Researcher: The target is a YbjN domain-containing protein, possibly just one domain of it: MPLLSTLVPLHPTGNDERQPNSMRVREQEYSAQDDAGPVDMLAALFDARGWPCEIVSEDEVTGEVQGSWAKYQIRAIWRGEDNVLQLLCLPDIRVASHKRGEAYELLSLVNEQMWLGHFDIWSNGDVLLYRHGALLGDDGMLSLMQAQALVETAIDECDRFYPAFQFVLWGDKTPKAALESAMVDAAGEA

The starting design is a 66-residue minibinder: DEFLKFIEFLKEYYEKNPDELPPPFKELFEIFDEYEETGDEDIYDELYEKMKEVLEEVVKIKRRNR

Co-folded model of the target and the binder:
Amino acid sequence: MPLLSTLVPLHPTGNDERQPNSMRVREQEYSAQDDAGPVDMLAALFDARGWPCEIVSEDEVTGEVQGSWAKYQIRAIWRGEDNVLQLLCLPDIRVASHKRGEAYELLSLVNEQMWLGHFDIWSNGDVLLYRHGALLGDDGMLSLMQAQALVETAIDECDRFYPAFQFVLWGDKTPKAALESAMVDAAGEA
Amino acid sequence: DEFLKFIEFLKEYYEKNPDELPPPFKELFEIFDEYEETGDEDIYDELYEKMKEVLEEVVKIKRRNR
């Protein structure tokens, strides 16, 4: 159900003919400029941050960001039919098959700690990733502020839990011990 | 090698951001450099055991500095 992304002929750009660049239509300018679709908004965000970026198709964009522990790949996949934006953050971790059972247990424990999104292990390639499905409004648009919040949350959760996964995968910790080690509160060190 | 890529990333990051270097990583990167020069599997094992020892401490350091 596509919603009209520009509700009115208030488009801020002009201009070859009769398109006014109207200053009094700030809400429409924000919507039209901020709402050039989720792929275009995220590409603009990545460009503004200086992150390498590729628009893969009309419905997919990727970016690379330097995380605290690795280079993360952000992938955003737009399903306009359902107004759903899938945001993925791949922290460059692959799960060896003999560790998969422990990794699955750790996923369950980590995901219990999270309000938005969750971690998965992608069976194709055994890739660990953060995934969040955001349901957008009827217009199918994404604001810059929302794009920032979605992307920063994904990066922050990868930064937060990356060590727990490494503690299990090569660090010989049980899933519970790994989570405990990754969640040590700074106040607990005083 | 996923383990070596992890250490290589960290080393490159802290070369560009030396003020942020967690102290336990200093020795780790020395062992990593020795492994890169020699290819010695005994040094790889030393690097592996050292990273297991220091990663938890570094996580604590980074959380304190948030």
């Amino acid at each position: 159900m596509p919603l009209l992304s520009t509700l009115v002929p208030l488009h801020p750009t002009g201009n070859d003919e009769r398109q006014p660049n109207s200053m009094r239509v700030r809400e429409q300018e924000y919507s039209a400029q901020d709402d050039a679709g989720p792929v275009d908004m995220l590409a603009a965000l990545f460009d503004a941050r200086g992150w390498p970026c590729e628009i893969v198709s009309e419905d997919e964009v990727t970016g690379e960001v330097q995380g605290s522990w690795a280079k993360y790949q952000i992938r955003a996949i737009w399903r306009g039919e359902d107004n759903v934006l899938q945001l993925l953050c791949l922290p460059d971790i692959r799960v060896a098959s003999h560790k998969r059972g422990e990794a699955y247990e750790l996923l369950s424990l980590v995901n219990e700690q999270m309000w938005l999104g969750h971690f998965d292990i992608w069976s194709n390639g055994d890739v660990l990733l953060y995934r969040h499905g955001a349901l957008l409004g009827d217009d199918g648009m994404l604001s810059l502020m929302q794009a920032q919040a979605l992307v920063e949350t994904a990066i922050d959760e990868c930064d937060r839990f990356y060590p727990a996964f490494q503690f299990v995968l090569w660090g010989d910790k049980t899933p519970k011990a790994a989570l405990e080690s990754a969640m040590v509160d700074a106040a607990g060190e005083a | 090698d996923e383990f070596l890529k992890f250490i290589e990333f960290l080393k490159e990051y802290y070369e560009k951001n030396p003020d942020e270097l967690p102290p336990p990583f200093k020795e780790l990167f020395e062992i990593f450099d020795e492994y890169e020069e020699t290819g010695d599997e005994d040094i790889y094992d030393e690097l592996y055991e050292k990273m297991k020892e220091v990663l938890e401490e570094v996580v604590k350091i980074k959380r304190r500095n948030r």

How does it sit?

Modeller: Every structure and outcome here is computed, not measured. The binder uses helices 1 and 3. On helix 1, F3 and F6 meet the target's W170, while F6, F9, L10 and Y13 cover the target's stretch from Q66 to K71, including W69.

On helix 3, Y48, M51, K52 and L55 surround the target's W170, and L55, V58, V59 and K62 lie against its W69. The binder's K52 and E56 form salt bridges with the target's D172 and K173, respectively.

Researcher: The first candidate combines F3M and F9N. Should that pair be avoided?

Modeller: No, it boosts predicted binding. On helix 1, methionine at position 3 rests on the target's W170 as phenylalanine did. Asparagine at 9 keeps the target's A70 but gives up its Q66, W69 and K71. Elsewhere, the binder's E2 gains contact with the target's I93 and R94, including a backbone hydrogen bond. Neither substitution can take the credit alone, and both carry forward in the running best.

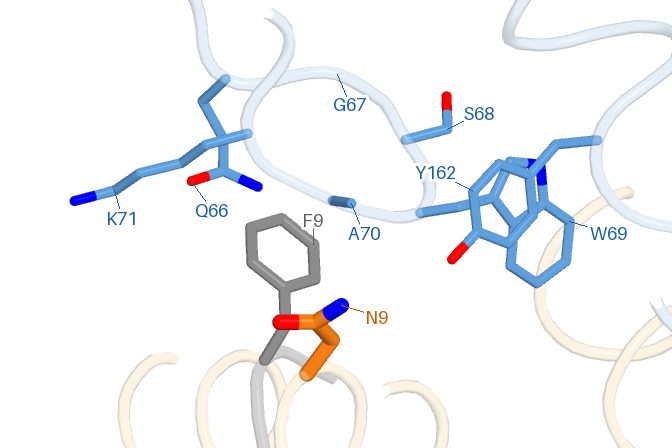
F9N beside the target's Q66, W69, A70 and K71, with the old side chain gray, the new one orange and target residues blue. These views use one predicted model apiece and draw its polar contacts as dashes; the discussion ignores those that don't recur across predictions.

Researcher: Might the V59Y variant be expected to bind more poorly?

Modeller: Yes, far poorer binding is expected. V59, on helix 3, nestles against the target's W69, P163 and F167. With tyrosine, the binder cannot be placed reliably, so there are no new contacts to read. A large phenol ring probably does not fit a space suited to valine.

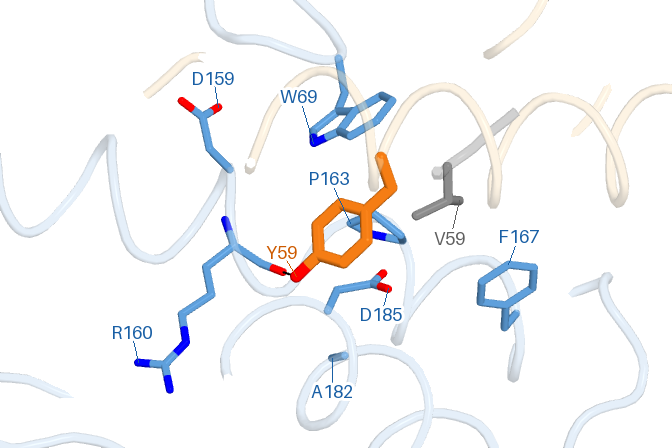
V59Y with the target's W69, P163, F167 and A182.

Researcher: Can you tell me whether K5M improves or worsens binding?

Modeller: It worsens predicted binding. K5, on helix 1, forms a salt bridge with the target's D92 and hydrogen-bonds to its backbone. Methionine's side chain can do neither and finds no lasting partner. The binder shifts, and its E2 loses the target's I93 and R94, suggesting that the lysine anchors this end of the helix.

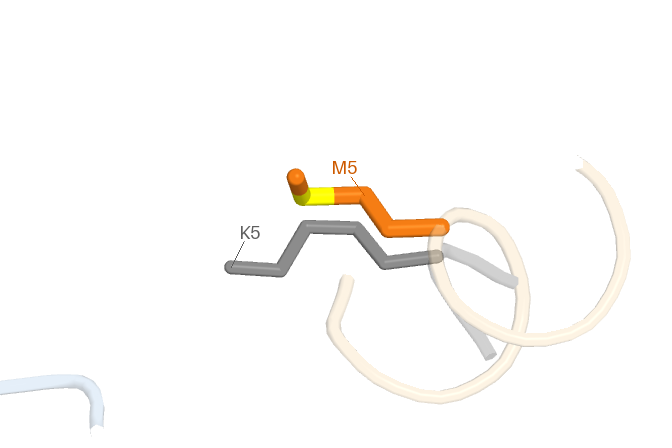
K5M, with the old binder laid onto the new pose and no target residue near enough to draw.

Researcher: Should M51A be avoided?

Modeller: No, it greatly boosts predicted binding and joins the running best. Alanine on helix 3 still touches the target's W170, as methionine did. The binder's K52 now reaches that tryptophan too, and L55 meets the target's Q166, although F6 loses the target's Y162 and Q166. The smaller side chain may let the helix settle more snugly around the ring.

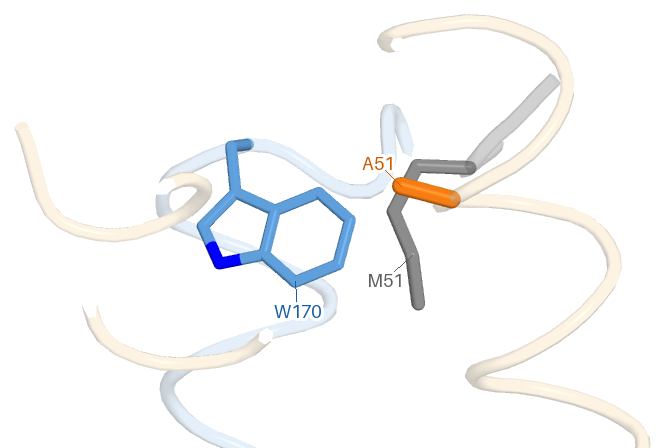
M51A beside the target's W170.

Researcher: Might N9I be expected to weaken binding?

Modeller: Yes, weaker binding is expected. Both side chains sit against the target's A70, so the contacts do not explain the difference. Possibly this part of helix 1 is better served by a polar amide than by a branched hydrocarbon.

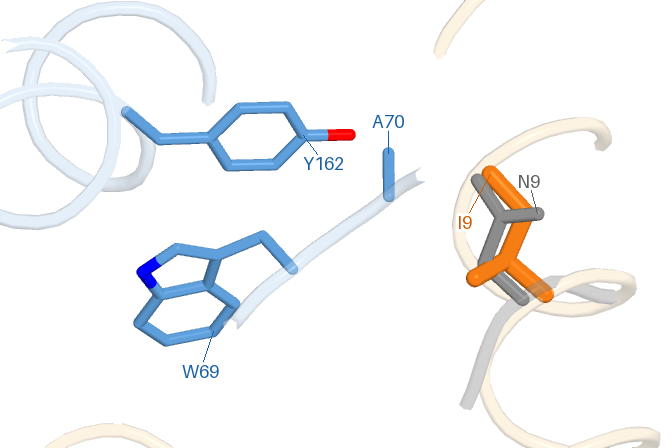
N9I with the target's W69, A70 and Y162.

Researcher: Does R63V improve or worsen binding?

Modeller: Neither; it looks neutral in the predictions. R63, late in helix 3, hydrogen-bonds to the backbone of the target's A182. Valine only grazes the target's A182, V184 and D185, so that bond seems to add little. The running best keeps arginine.

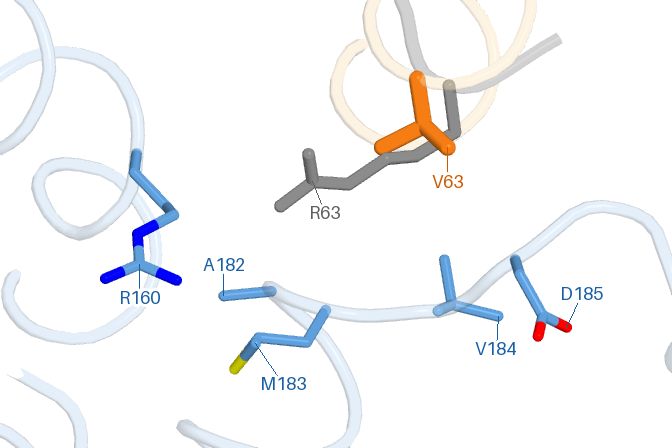
R63V with the target's R160, A182, V184 and D185.

Researcher: Should F6S be avoided?

Modeller: Yes, predicted binding drops. F6, on helix 1, lies against the target's W69 and W170, whereas serine merely brushes its Y162, Q166 and W170. The binder's N9, L10 and Y13 pick up contacts, but these apparently cannot replace an aromatic ring against the tryptophans.

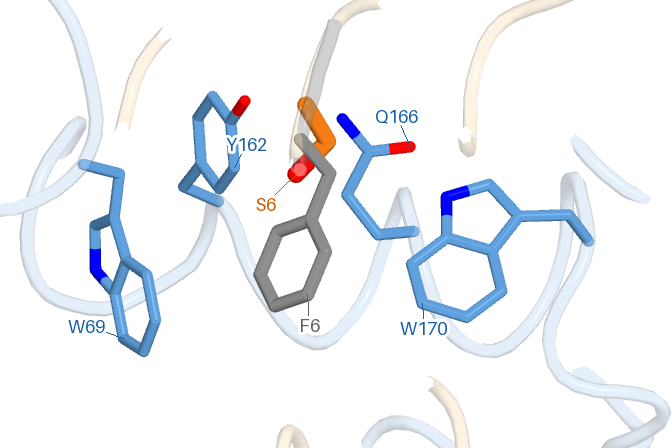
F6S with the target's W69, Y162, Q166 and W170.

Researcher: Might the N9Q candidate bind more poorly?

Modeller: Yes, poorer binding is expected. Glutamine keeps asparagine's contact with the target's A70 and adds hydrogen bonds to its D92 and Y162, so the contacts alone do not account for the result. A longer, more flexible amide may cost more to hold in place than those bonds return.

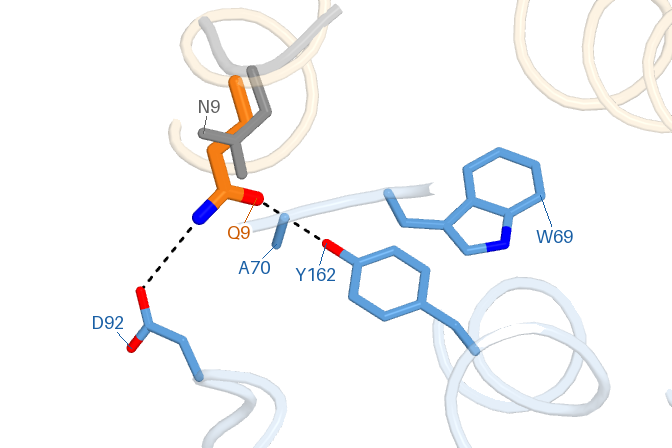
N9Q with the target's W69, A70, D92 and Y162.

Researcher: Can you tell me whether E56Y helps or hurts?

Modeller: It hurts predicted binding badly. E56, on helix 3, leans on the target's F167 and pairs with its K173. Tyrosine keeps the target's F167 and reaches its S181, but the salt bridge disappears. The binder's K16 also comes close to the target's K71, another positive charge. Losing the charge pair is a likely cause.

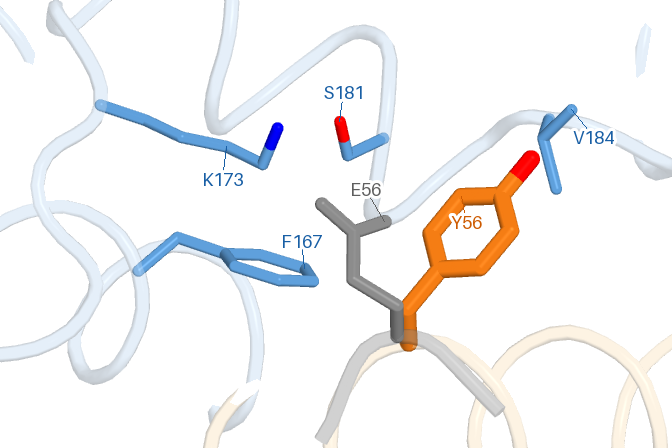
E56Y with the target's F167, K173 and S181.

Researcher: Is A51F a substitution to avoid?

Modeller: Yes, predicted binding drops sharply. Phenylalanine still touches the target's W170, but the binder's K52 no longer rests against the target's W170 and D172, and L55 loses the target's Q166. Together with the methionine result, this suggests that bulk at 51 props helix 3 away from the target.

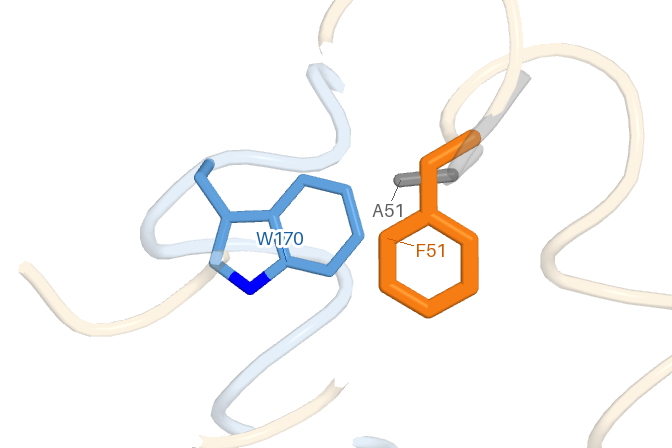
A51F beside the target's W170.

Researcher: Might a candidate with E2F and Y48I be expected to bind more poorly?

Modeller: Yes, much poorer binding is expected. In the running best, E2 on helix 1 lies along the target's I93 and R94 and bonds to the latter's backbone. Y48 on helix 3 hydrogen-bonds to the target's D172 and the backbone of its W170. Neither new side chain can form hydrogen bonds, which may matter. But the candidate has no dependable placement, and I cannot divide the blame between the substitutions.

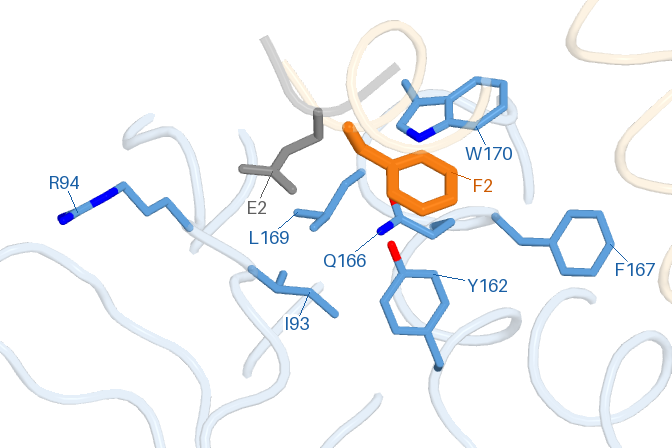
E2F, with the variant laid onto the earlier design's pose, alongside the target's I93, R94 and W170.

Researcher: Does V59A improve or worsen binding?

Modeller: It worsens computed binding. Valine touches the target's P163, F167 and A182, and alanine retains only F167. Some contacts made by the binder's E2, K5 and K52 go too. Given the tyrosine result, this hydrophobic patch seems to need enough side chain to fill it without crowding.

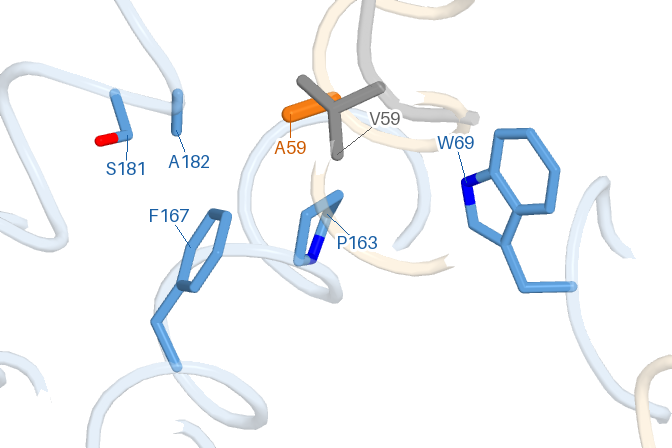
V59A with the target's P163, F167 and A182.

Researcher: Should K5E with L55I be avoided?

Modeller: Yes, predicted binding falls. Glutamate at 5 replaces the salt bridge to the target's D92 with neighbouring negative charges. On helix 3, isoleucine at 55 keeps the target's F167 and W170 and trades its Q166 for W69 and P163. The binder shifts, and its E2 leaves the target's I93 and R94. Losing the lysine is a plausible cause, given K5M, but the effect of L55I is not isolated.

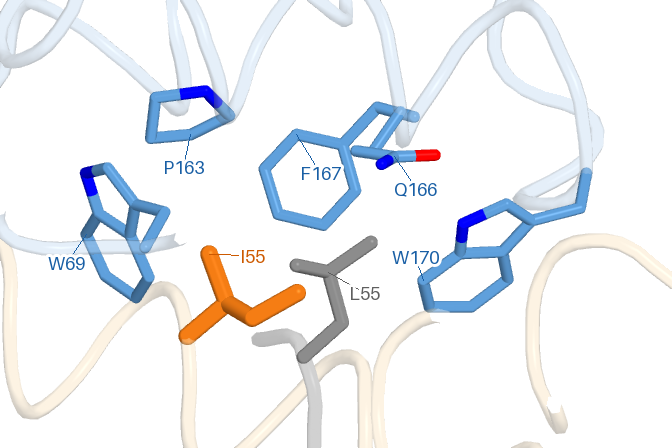
L55I with the target's W69, P163, Q166, F167 and W170.

Researcher: Might the L10Q variant be expected to bind more poorly?

Modeller: No; it is predicted to bind better, and becomes the running best. L10, on helix 1, has no consistent target partner in the design it replaces. Glutamine lies against the target's W69 and hydrogen-bonds to the backbone of its S68 and W69. An amide probably suits this loop because it can satisfy backbone groups that leucine cannot. The binder's F6, N9 and Y13 also gain contacts with the target's Y162, D92 and Q66, respectively.

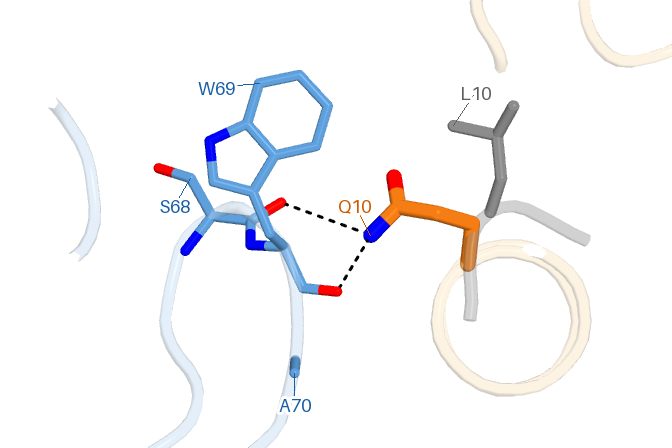
L10Q with the target's S68, W69 and A70.

Researcher: Can you tell me whether E2G with Y13G improves or worsens binding?

Modeller: Neither; predicted binding is about the same. Glycine at 2 gives up the target's I93 and R94 and only skims its W170, while glycine at 13 keeps just a trace of tyrosine's contact with the target's Q66. The binder's E12 and K62 gain contacts, and K5 and Q10 lose some. These two helix 1 side chains seem dispensable, though their effects could offset each other. The running best is unchanged.

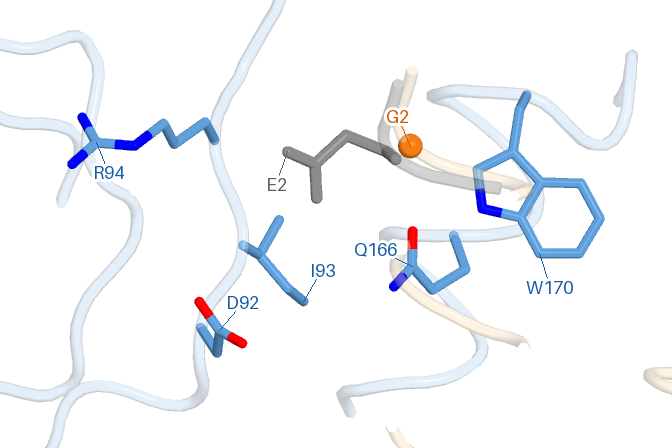
E2G with the target's D92, I93, R94 and W170.

Researcher: Which design comes out best overall?

Modeller: The one carrying F3M, F9N, L10Q and M51A. It is predicted to bind far better than the start, with a confidently modelled interface: DEMLKFIENQKEYYEKNPDELPPPFKELFEIFDEYEETGDEDIYDELYEKAKEVLEEVVKIKRRNR

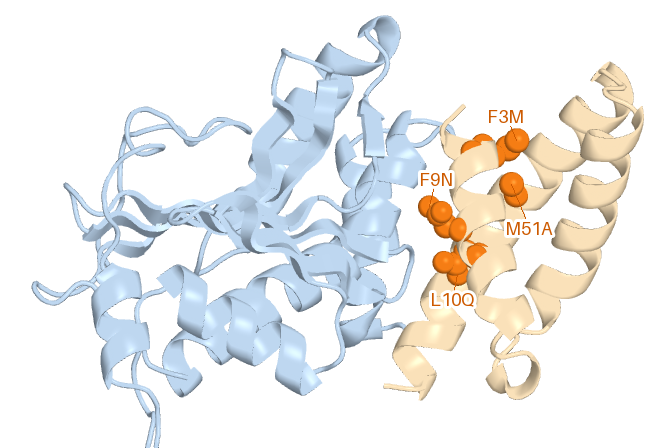
The whole final complex, with the target pale blue, the binder pale orange and side chains that differ from the start as orange spheres.

Researcher: What does this target want from a binder?

Modeller: The predictions favor a closely fitted hydrophobic centre over the target's W69, F167 and W170. On the binder, that means an aromatic ring at 6, a very small residue at 51 and a valine-sized one at 59, with leucine retained at 55. Around that centre, they favor a positive charge at 5 for the target's D92, a negative charge at 56 for its K173, and glutamine at 10 for the backbone of its S68 and W69. Asparagine is preferred to isoleucine or glutamine at 9.

The binder's Y48 and K52 engage the target's W170 and D172 and look worth keeping, though neither is varied alone. Position 63 tolerates valine, and 2 and 13 tolerate glycine together. The predictions argue against bulk at 51, a much larger or smaller residue at 59, a small polar residue at 6, and giving up the charge at 5 or 56.